Engineer: The target is a predicted bacterial 4-carboxymuconolactone decarboxylase: MLFTAFFKEAEVDPKEIAKKTGKTAKLYFSTVKEEEKPYNLWRHFDKELAKDMSLYITGQMYAREKIPHQTRQLVTVAALTVLSKPDELKLHTHAALNVGCTKEEIAEVIFQTSIYGGVPAANTALTVLKEVLEERGEE

The starting nanobody, numbered sequentially, is: QLQLVESGGGLVQAGGSLRLSCTASGSIDNMGWFRQGPGKEREFVAYIIYDIDFEYYADSVKGRFTISRDNAKNTLYLQMNSLKSEDTAVYYCAADGSDSTDFEDVWGKGTRVTVSS

Predicted complex (target, then binder):
């Protein structure tokens, strides 16, 4: 317990997590419309909870360095494709492109998910990819 | 390179108010205020991150100080109310650098705040 007490003071500084949250949010979501961001939806109902969710998701999960941002966002695209969550997928399609994934890489991930999530989910995801590319002028 | 210029410091009586400004030569997304009192190390005061209304404060200033920004003017503000003699310091604004891994590597020259009793 003595060593645990010392290492409690070495816990991640909340300020440091907030800084990582801000940098990662800008990197991922700078091209996303404000009204489409879940942070803004949540803050209408509970501002402090919206901050806490962003600190955890963006600052403590997405900011992790064990894999590069490109890999992390392709995994996210695959998961959201299979779950068929087009609103969240739109955010993460922007994030994948913003961190340097190509439209070809994103499409390839979506193609592969059809084996697991089915063709209709893949069709929805390709529609989202097409919409995002049109919004960015990158068809 | 991002450049930061603070203004608004001065002499104020205890209980009074001041508003500091920090004008940036570029976007003010992840920035904050720090201060250095006489004979003390520089300490954190308040920070604002990229997301809207996402700010937090040192315990010593919570409820008295408010950080905000005007993105159209590239200006960060610190509204300081209910000032105490302990708030006497040189106040600096700081921003994370252009590199994604650098924190607080761009600093202004500072603006002096003196709180008299």
């Amino acid at each position: 317990m003595l060593f645990t007490a010392f290492f409690k003071e070495a816990e991640v500084d909340p300020k440091e997590i907030a800084k990582k949250t801000g940098k990662t949010a800008k990197l991922y979501f700078s091209t996303v419309k404000e009204e489409e961001k879940p942070y803004n939806l949540w803050r209408h109902f509970d501002k402090e909870l919206a901050k806490d969710m962003s600190l955890y998701i963006t600052g403590q999960m997405y900011a992790r360095e064990k894999i590069p941002h490109q890999t992390r966002q392709l995994v996210t695209v695959a998961a959201l494709t299979v779950l068929s969550k087009p609103d969240e997928l739109k955010l993460h399609t922007h994030a994948a492109l913003n961190v340097g994934c190509t439209k070809e890489e994103i499409a390839e991930v979506i193609f592969q998910t059809s084996i697991y999530g089915g063709v209709p989910a893949a069709n929805t995801a390709l529609t989202v990819l097409k919409e995002v590319l049109e919004e960015r002028g990158e068809e | 390179q991002l450049q930061l210029v603070e203004s608004g410091g001065g002499l104020v009586q205890a209980g009074g108010s001041l508003r500091l400004s920090c004008t940036a030569s570029g976007s003010i997304d992840n920035m904050g205020w720090f201060r250095q009192g006489p004979g003390k190390e520089r300490e954190f005061v308040a920070y604002i991150i990229y997301d809207i209304d996402f700010e937090y404060y040192a315990d010593s200033v919570k409820g008295r100080f408010t950080i905000s920004r005007d993105n159209a003017k590239n200006t960060l503000y610190l509204q300081m109310n209910s000032l105490k003699s302990e708030d006497t310091a040189v106040y600096y604004c700081a921003a994370d650098g252009s590199d994604s891994t650098d924190f607080e590597d761009v600093w202004g020259k500072g603006t002096r705040v003196t709180v008299s009793s």

Analyst: Every structure and outcome here is a computed prediction, with no lab measurement.

Engineer: The first mutant has D51->I, G97->E and D105->E. Binder D51 grazes target A25 and Y39, G97 grazes K23, and D105 has no steady partner. Would this be a step backward?

Analyst: Yes, predicted binding worsens, so the start remains the current lead. No reliable pose emerges to explain why.

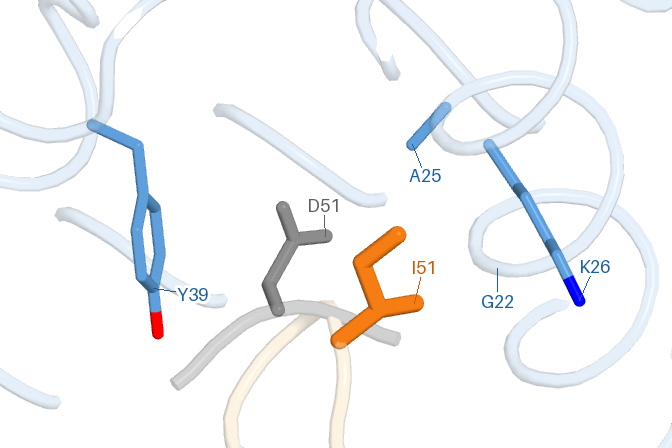
D51->I near target A25 and Y39, with the old side chain gray, the new orange and target residues blue. Here and below, any dashes link polar atoms that lie close in one sampled model; the text goes by what most predictions agree on, which may be fewer bonds.

Engineer: Binder D29 salt-bridges target K26, N30 touches G22, and F54 meets target K51 and L55. Do D29->Y, N30->D and F54->Y improve binding?

Analyst: No, predicted binding is worse. The pose is uncertain, though losing the salt bridge may contribute.

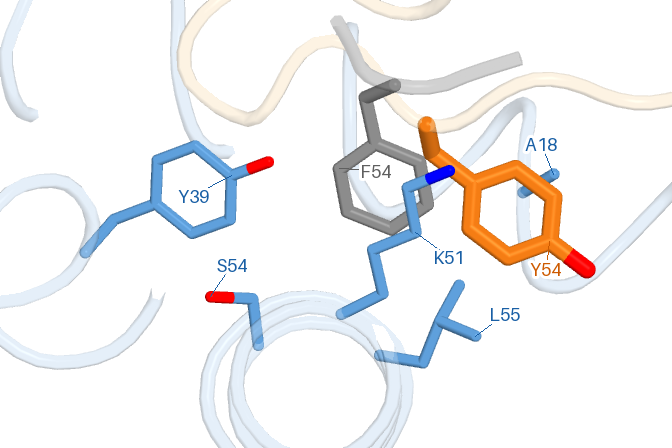
F54->Y beside target K51 and L55.

Engineer: Binder I49 and Y50 cover the target helix from A18 to K26, and S100's backbone hydrogen-bonds to K23. Are I49->W, Y50->W and S100->E bad news?

Analyst: Yes, predicted binding suffers badly, with no dependable placement. Two tryptophans may be too bulky against that helix.

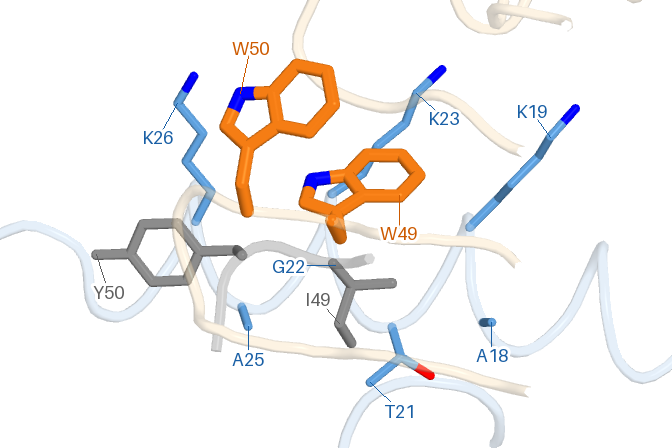
I49->W and Y50->W along target A18, G22 and A25.

Engineer: Binder Y56 touches target K15 and A18, while D96 and S100 contact K23. Would Y56->T, D96->R and S100->R be a setback?

Analyst: Yes, a large predicted one. The pose is unresolved, but the target's lysines could repel the arginines.

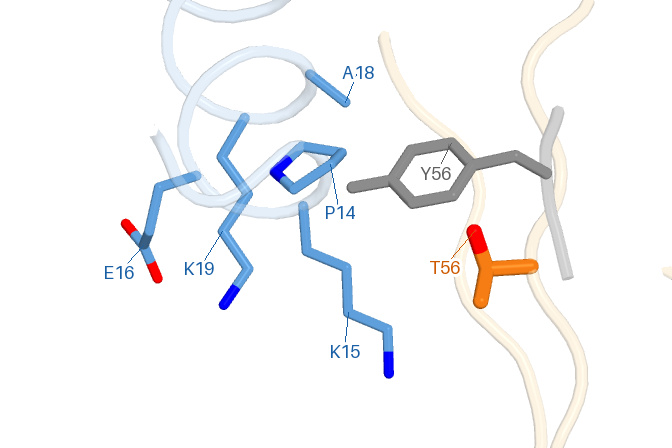
Y56->T near target K15 and A18.

Engineer: Binder D51 skims target A25 and Y39, I52 skims Y39 and R43, and F103 rests against K19 and K23. Do D51->I, I52->F and F103->D improve binding?

Analyst: Yes, greatly in the prediction, and this becomes the current lead. The pose shifts. Binder I51 meets target K26, F29, S30 and K37. F52 nestles among target A25, F29, Y39, S54 and T58, with a backbone hydrogen bond to R43. Binder D103 only brushes target K23, D29 loses its salt bridge, and Y50 leaves A25 and K26.

Burying an aromatic ring probably helps, though no swap is isolated. D51->I also appeared in a losing mutant, so its company seems to matter.

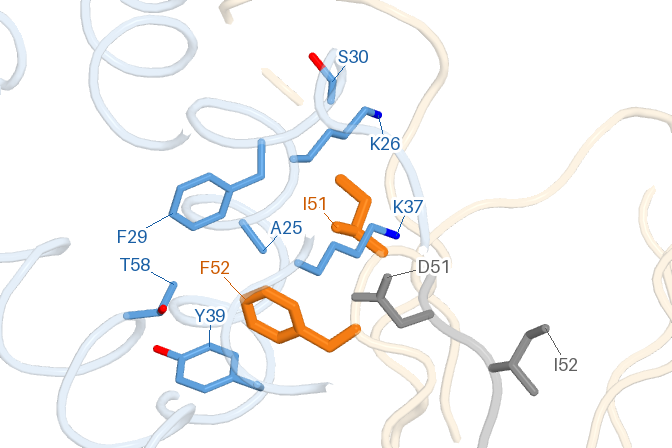
I52->F and D51->I near target F29, K37 and Y39, with the old binder laid onto the new pose.

Engineer: Binder Y56 now touches target K51 and L55 and hydrogen-bonds to S54. D96 grazes target G22, K23 and K26, and S98 grazes K26. Are Y56->V, D96->E and S98->R bad news?

Analyst: No, good news: predicted binding rises, and all three join the current lead. V56 touches target A18 and L55, E96 lies against K23 and salt-bridges K26, and R98 has no steady partner. Binder D29 regains its bridge, although the backbone bonds to target R43 disappear. Glutamate's extra reach plausibly suits the lysines.

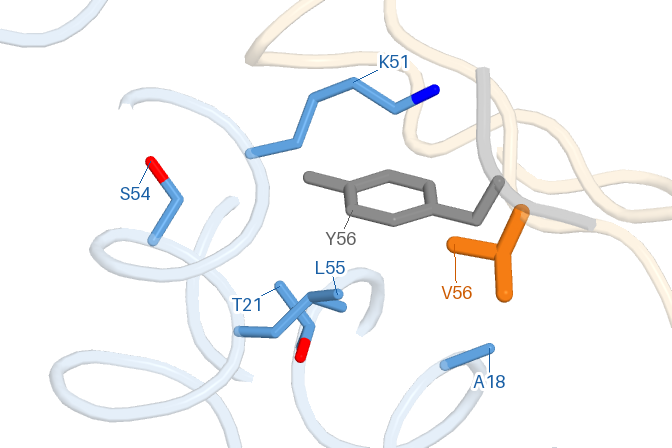
Y56->V near target A18, S54 and L55.

Engineer: Binder I28 has no stable contact, I49 covers target A18, T21 and G22, and D105 now bridges K19. Would I28->V, I49->V and D105->E be a step backward?

Analyst: Yes, modelled binding worsens. E105 keeps the bridge, but V49 loses target A18, suggesting valine is too short.

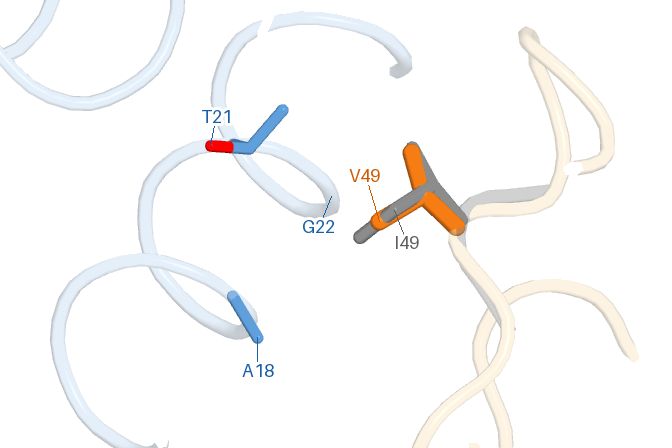
I49->V against target A18, T21 and G22.

Engineer: Binder E96 engages target K23 and K26, G97 has no regular partner, and D105 pairs with K19. Do E96->D, G97->E and D105->E improve binding?

Analyst: No, they weaken predicted binding. E97 adds a backbone bond to target K26 and E105 holds K19, but D96 hardly reaches K26. The shorter acid is a likely culprit.

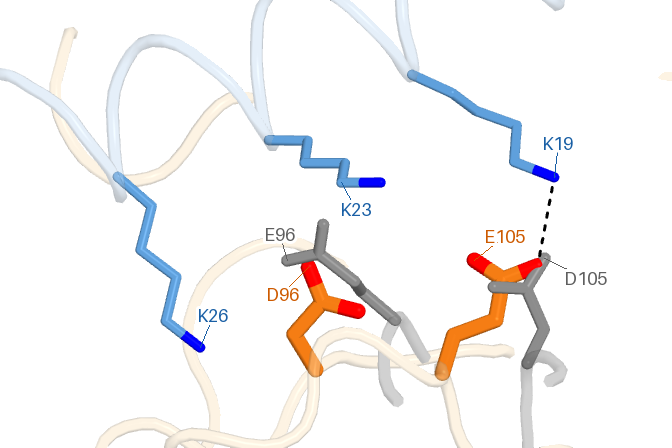
E96->D and D105->E among target K19, K23 and K26.

Engineer: Binder I51 touches target A25, K26 and S30, with a backbone bond to K37. I49 and V56 share target A18. Are I49->V, I51->Y and V56->Y bad news?

Analyst: Yes, computed binding suffers heavily. With no trustworthy pose, crowding by the tyrosines is only a guess.

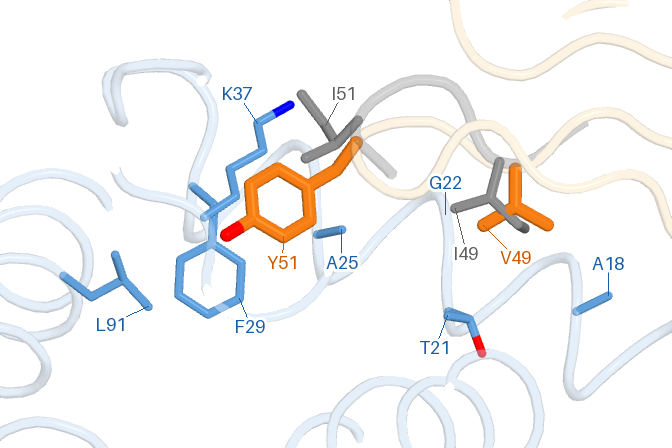
I51->Y and I49->V near target A18, A25 and K37.

Engineer: Binder F54 lies against target Y39, K51, S54 and L55, I51 against A25, K26 and S30, and S100 is now free. Would I51->M, F54->W and S100->E set the binder back?

Analyst: Yes, predicted binding drops sharply, and no clear pose forms. Perhaps the replacements fit poorly despite staying hydrophobic.

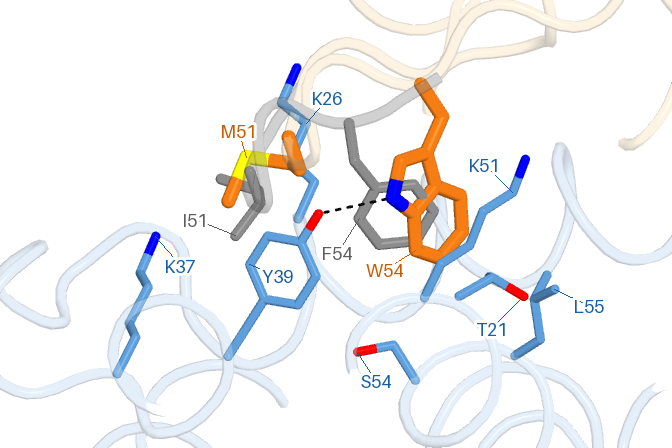
F54->W and I51->M near target K26, Y39 and L55.

Engineer: Binder Y47 touches target A18 and K19, while I51 and F52 cover the patch around A25. Do Y47->I, I51->K and F52->T help?

Analyst: No, predicted binding is far worse, with placement uncertain. Removing two rings and adding positive charge near target lysines could both hurt.

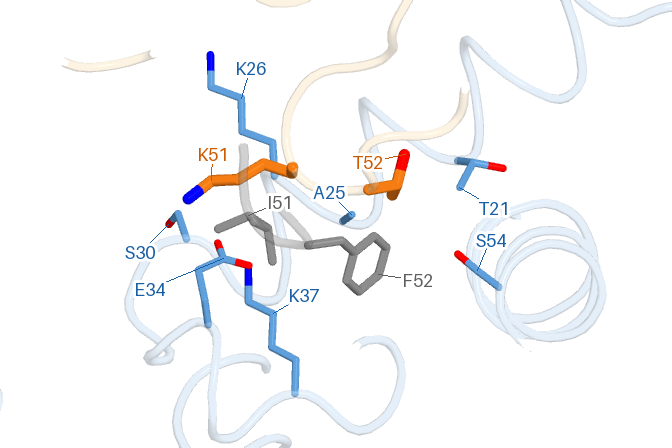
F52->T and I51->K near target A25, K26 and K37.

Engineer: Binder D53 brushes target R43, F54 sits by Y39 and L55, and G97 lacks a partner. Are D53->F, F54->Y and G97->V bad news?

Analyst: Yes, expected binding suffers greatly. F53 reaches target E34, Y54 adds a hydrogen bond to target S54, and V97's backbone bonds to K26. However, binder F52 loses target T21 and S54, and E96 loses K23. That lost packing may outweigh the new bonds.

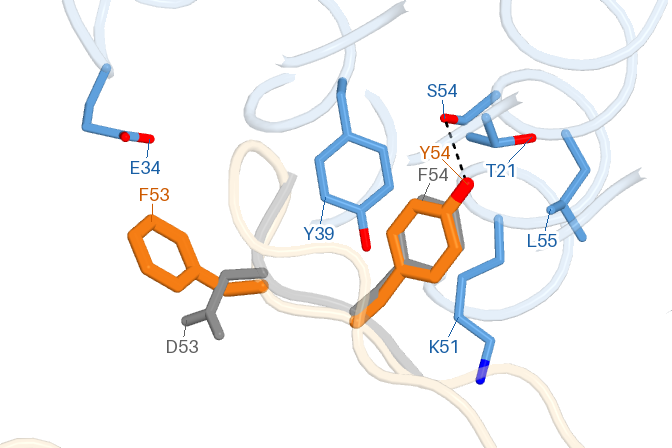
F54->Y and D53->F near target E34, Y39 and S54.

Engineer: Binder N30 hydrogen-bonds to target G22's backbone, I49 also touches G22, and I51 meets A25, K26 and S30. Would N30->E, I49->Y and I51->D be a step backward?

Analyst: Yes, a big one in the prediction. No pose is convincing; added charge and bulk may disrupt the close fit against the helix.

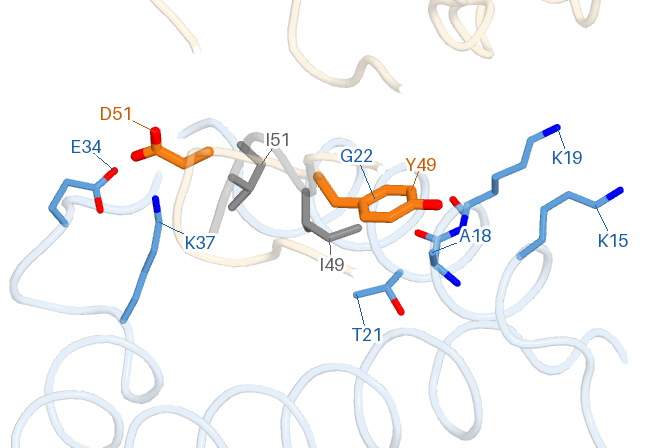
I51->D and I49->Y near target G22 and K37, with the mutant laid onto the earlier design's pose.

Engineer: Binder D29 bridges target K26, I51 also touches it, and G97 has no lasting contact. Do D29->T, I51->H and G97->E improve binding?

Analyst: No, modelled binding is worse. H51 keeps isoleucine's contacts, and binder E97 and R98 form backbone bonds to target K26. But positions 29 and 96 both lose their salt bridges to it, which probably costs more.

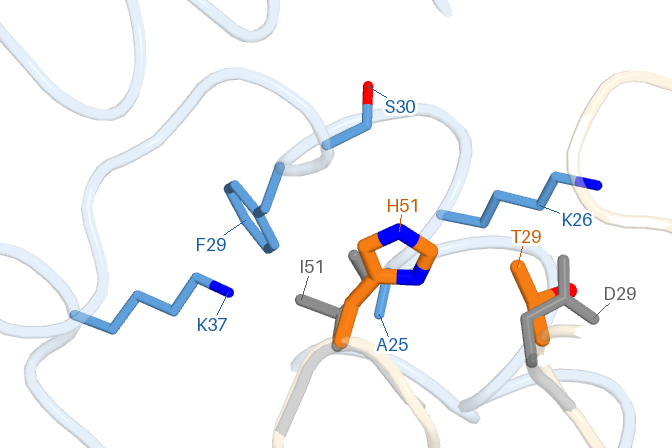
I51->H and D29->T near target K26, S30 and K37.

Engineer: Binder F52 sits by target F29 and Y39, V56 touches A18 and L55, and S100 is unengaged. Are F52->Q, V56->N and S100->Y bad news?

Analyst: Yes, predicted binding falls steeply, without a settled pose. Polar amides likely substitute poorly for those hydrophobic contacts.

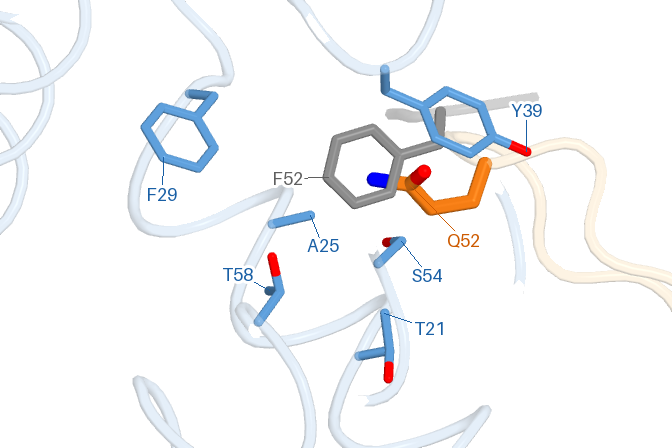
F52->Q among target A25, F29 and Y39.

Engineer: Binder D29 pairs with target K26, I49 covers A18, T21 and G22, and F54 adjoins Y39 and L55. Would D29->Y, I49->Y and F54->Y be a setback?

Analyst: Yes, a severe predicted one. The pose is doubtful, but a lost charge pair and crowding at the helix are plausible causes.

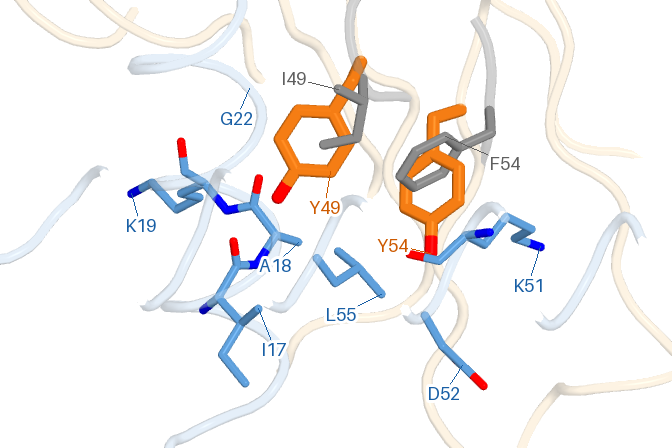
F54->Y and I49->Y near target A18, G22 and L55, with the mutant laid onto the earlier design's pose.

Engineer: Binder F52 contacts target T21, A25, F29, Y39, S54 and T58. D53 skims target R43, and R98 has no fixed partner. Do F52->L, D53->N and R98->A improve binding?

Analyst: No, computed binding is much worse. L52 retains only target A25, N53 grazes Y39 and R43, and A98 grazes K26. Binder E96 also loses its bridge. Leucine apparently cannot fill the ring's space.

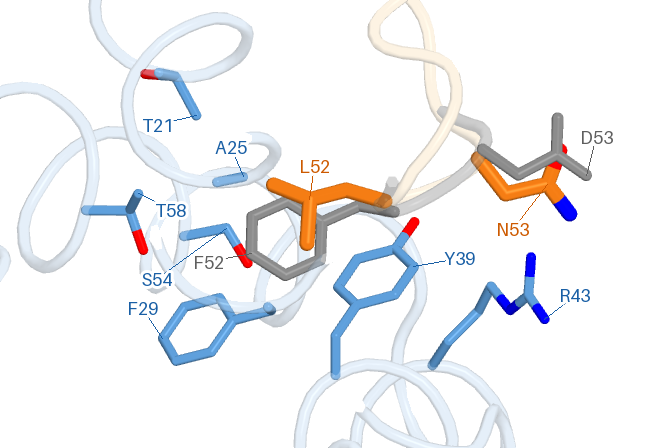
F52->L and D53->N near target A25, Y39 and R43.

Engineer: Which design comes out best?

Analyst: The current lead, carrying D51->I, I52->F, Y56->V, D96->E, S98->R and F103->D. It is predicted to bind far better than the start, with moderate confidence in its interface: QLQLVESGGGLVQAGGSLRLSCTASGSIDNMGWFRQGPGKEREFVAYIIYIFDFEVYADSVKGRFTISRDNAKNTLYLQMNSLKSEDTAVYYCAAEGRDSTDDEDVWGKGTRVTVSS

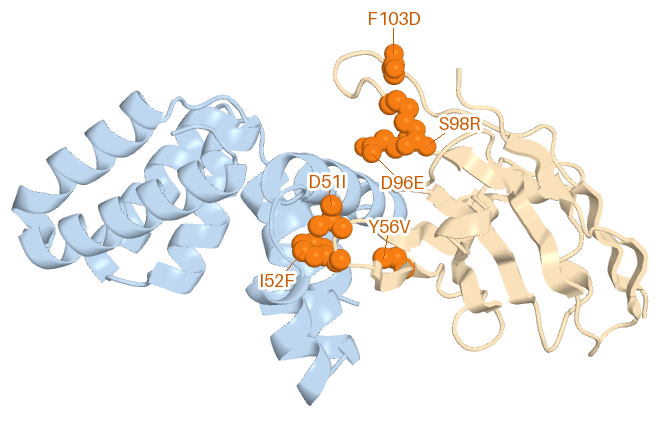
The final complex, with the target pale blue, the binder pale orange and changed side chains as orange spheres.

Engineer: What does this target want from a binder?

Analyst: The predictions favor a fitted hydrophobic center edged with acids. Binder F52 fills the site around target F29 and Y39, F54 and V56 cover target L55, and I49 and I51 follow the helix from A18 to K26. Binder D29 and E96 pair with target K26, and D105 with K19.

They disfavor mutants that remove the ring at binder position 52, resize 49, replace I51, enlarge F54 or give up those K26 bridges, even when hydrogen bonds are gained. Because the swaps came in groups, each preference remains an inference.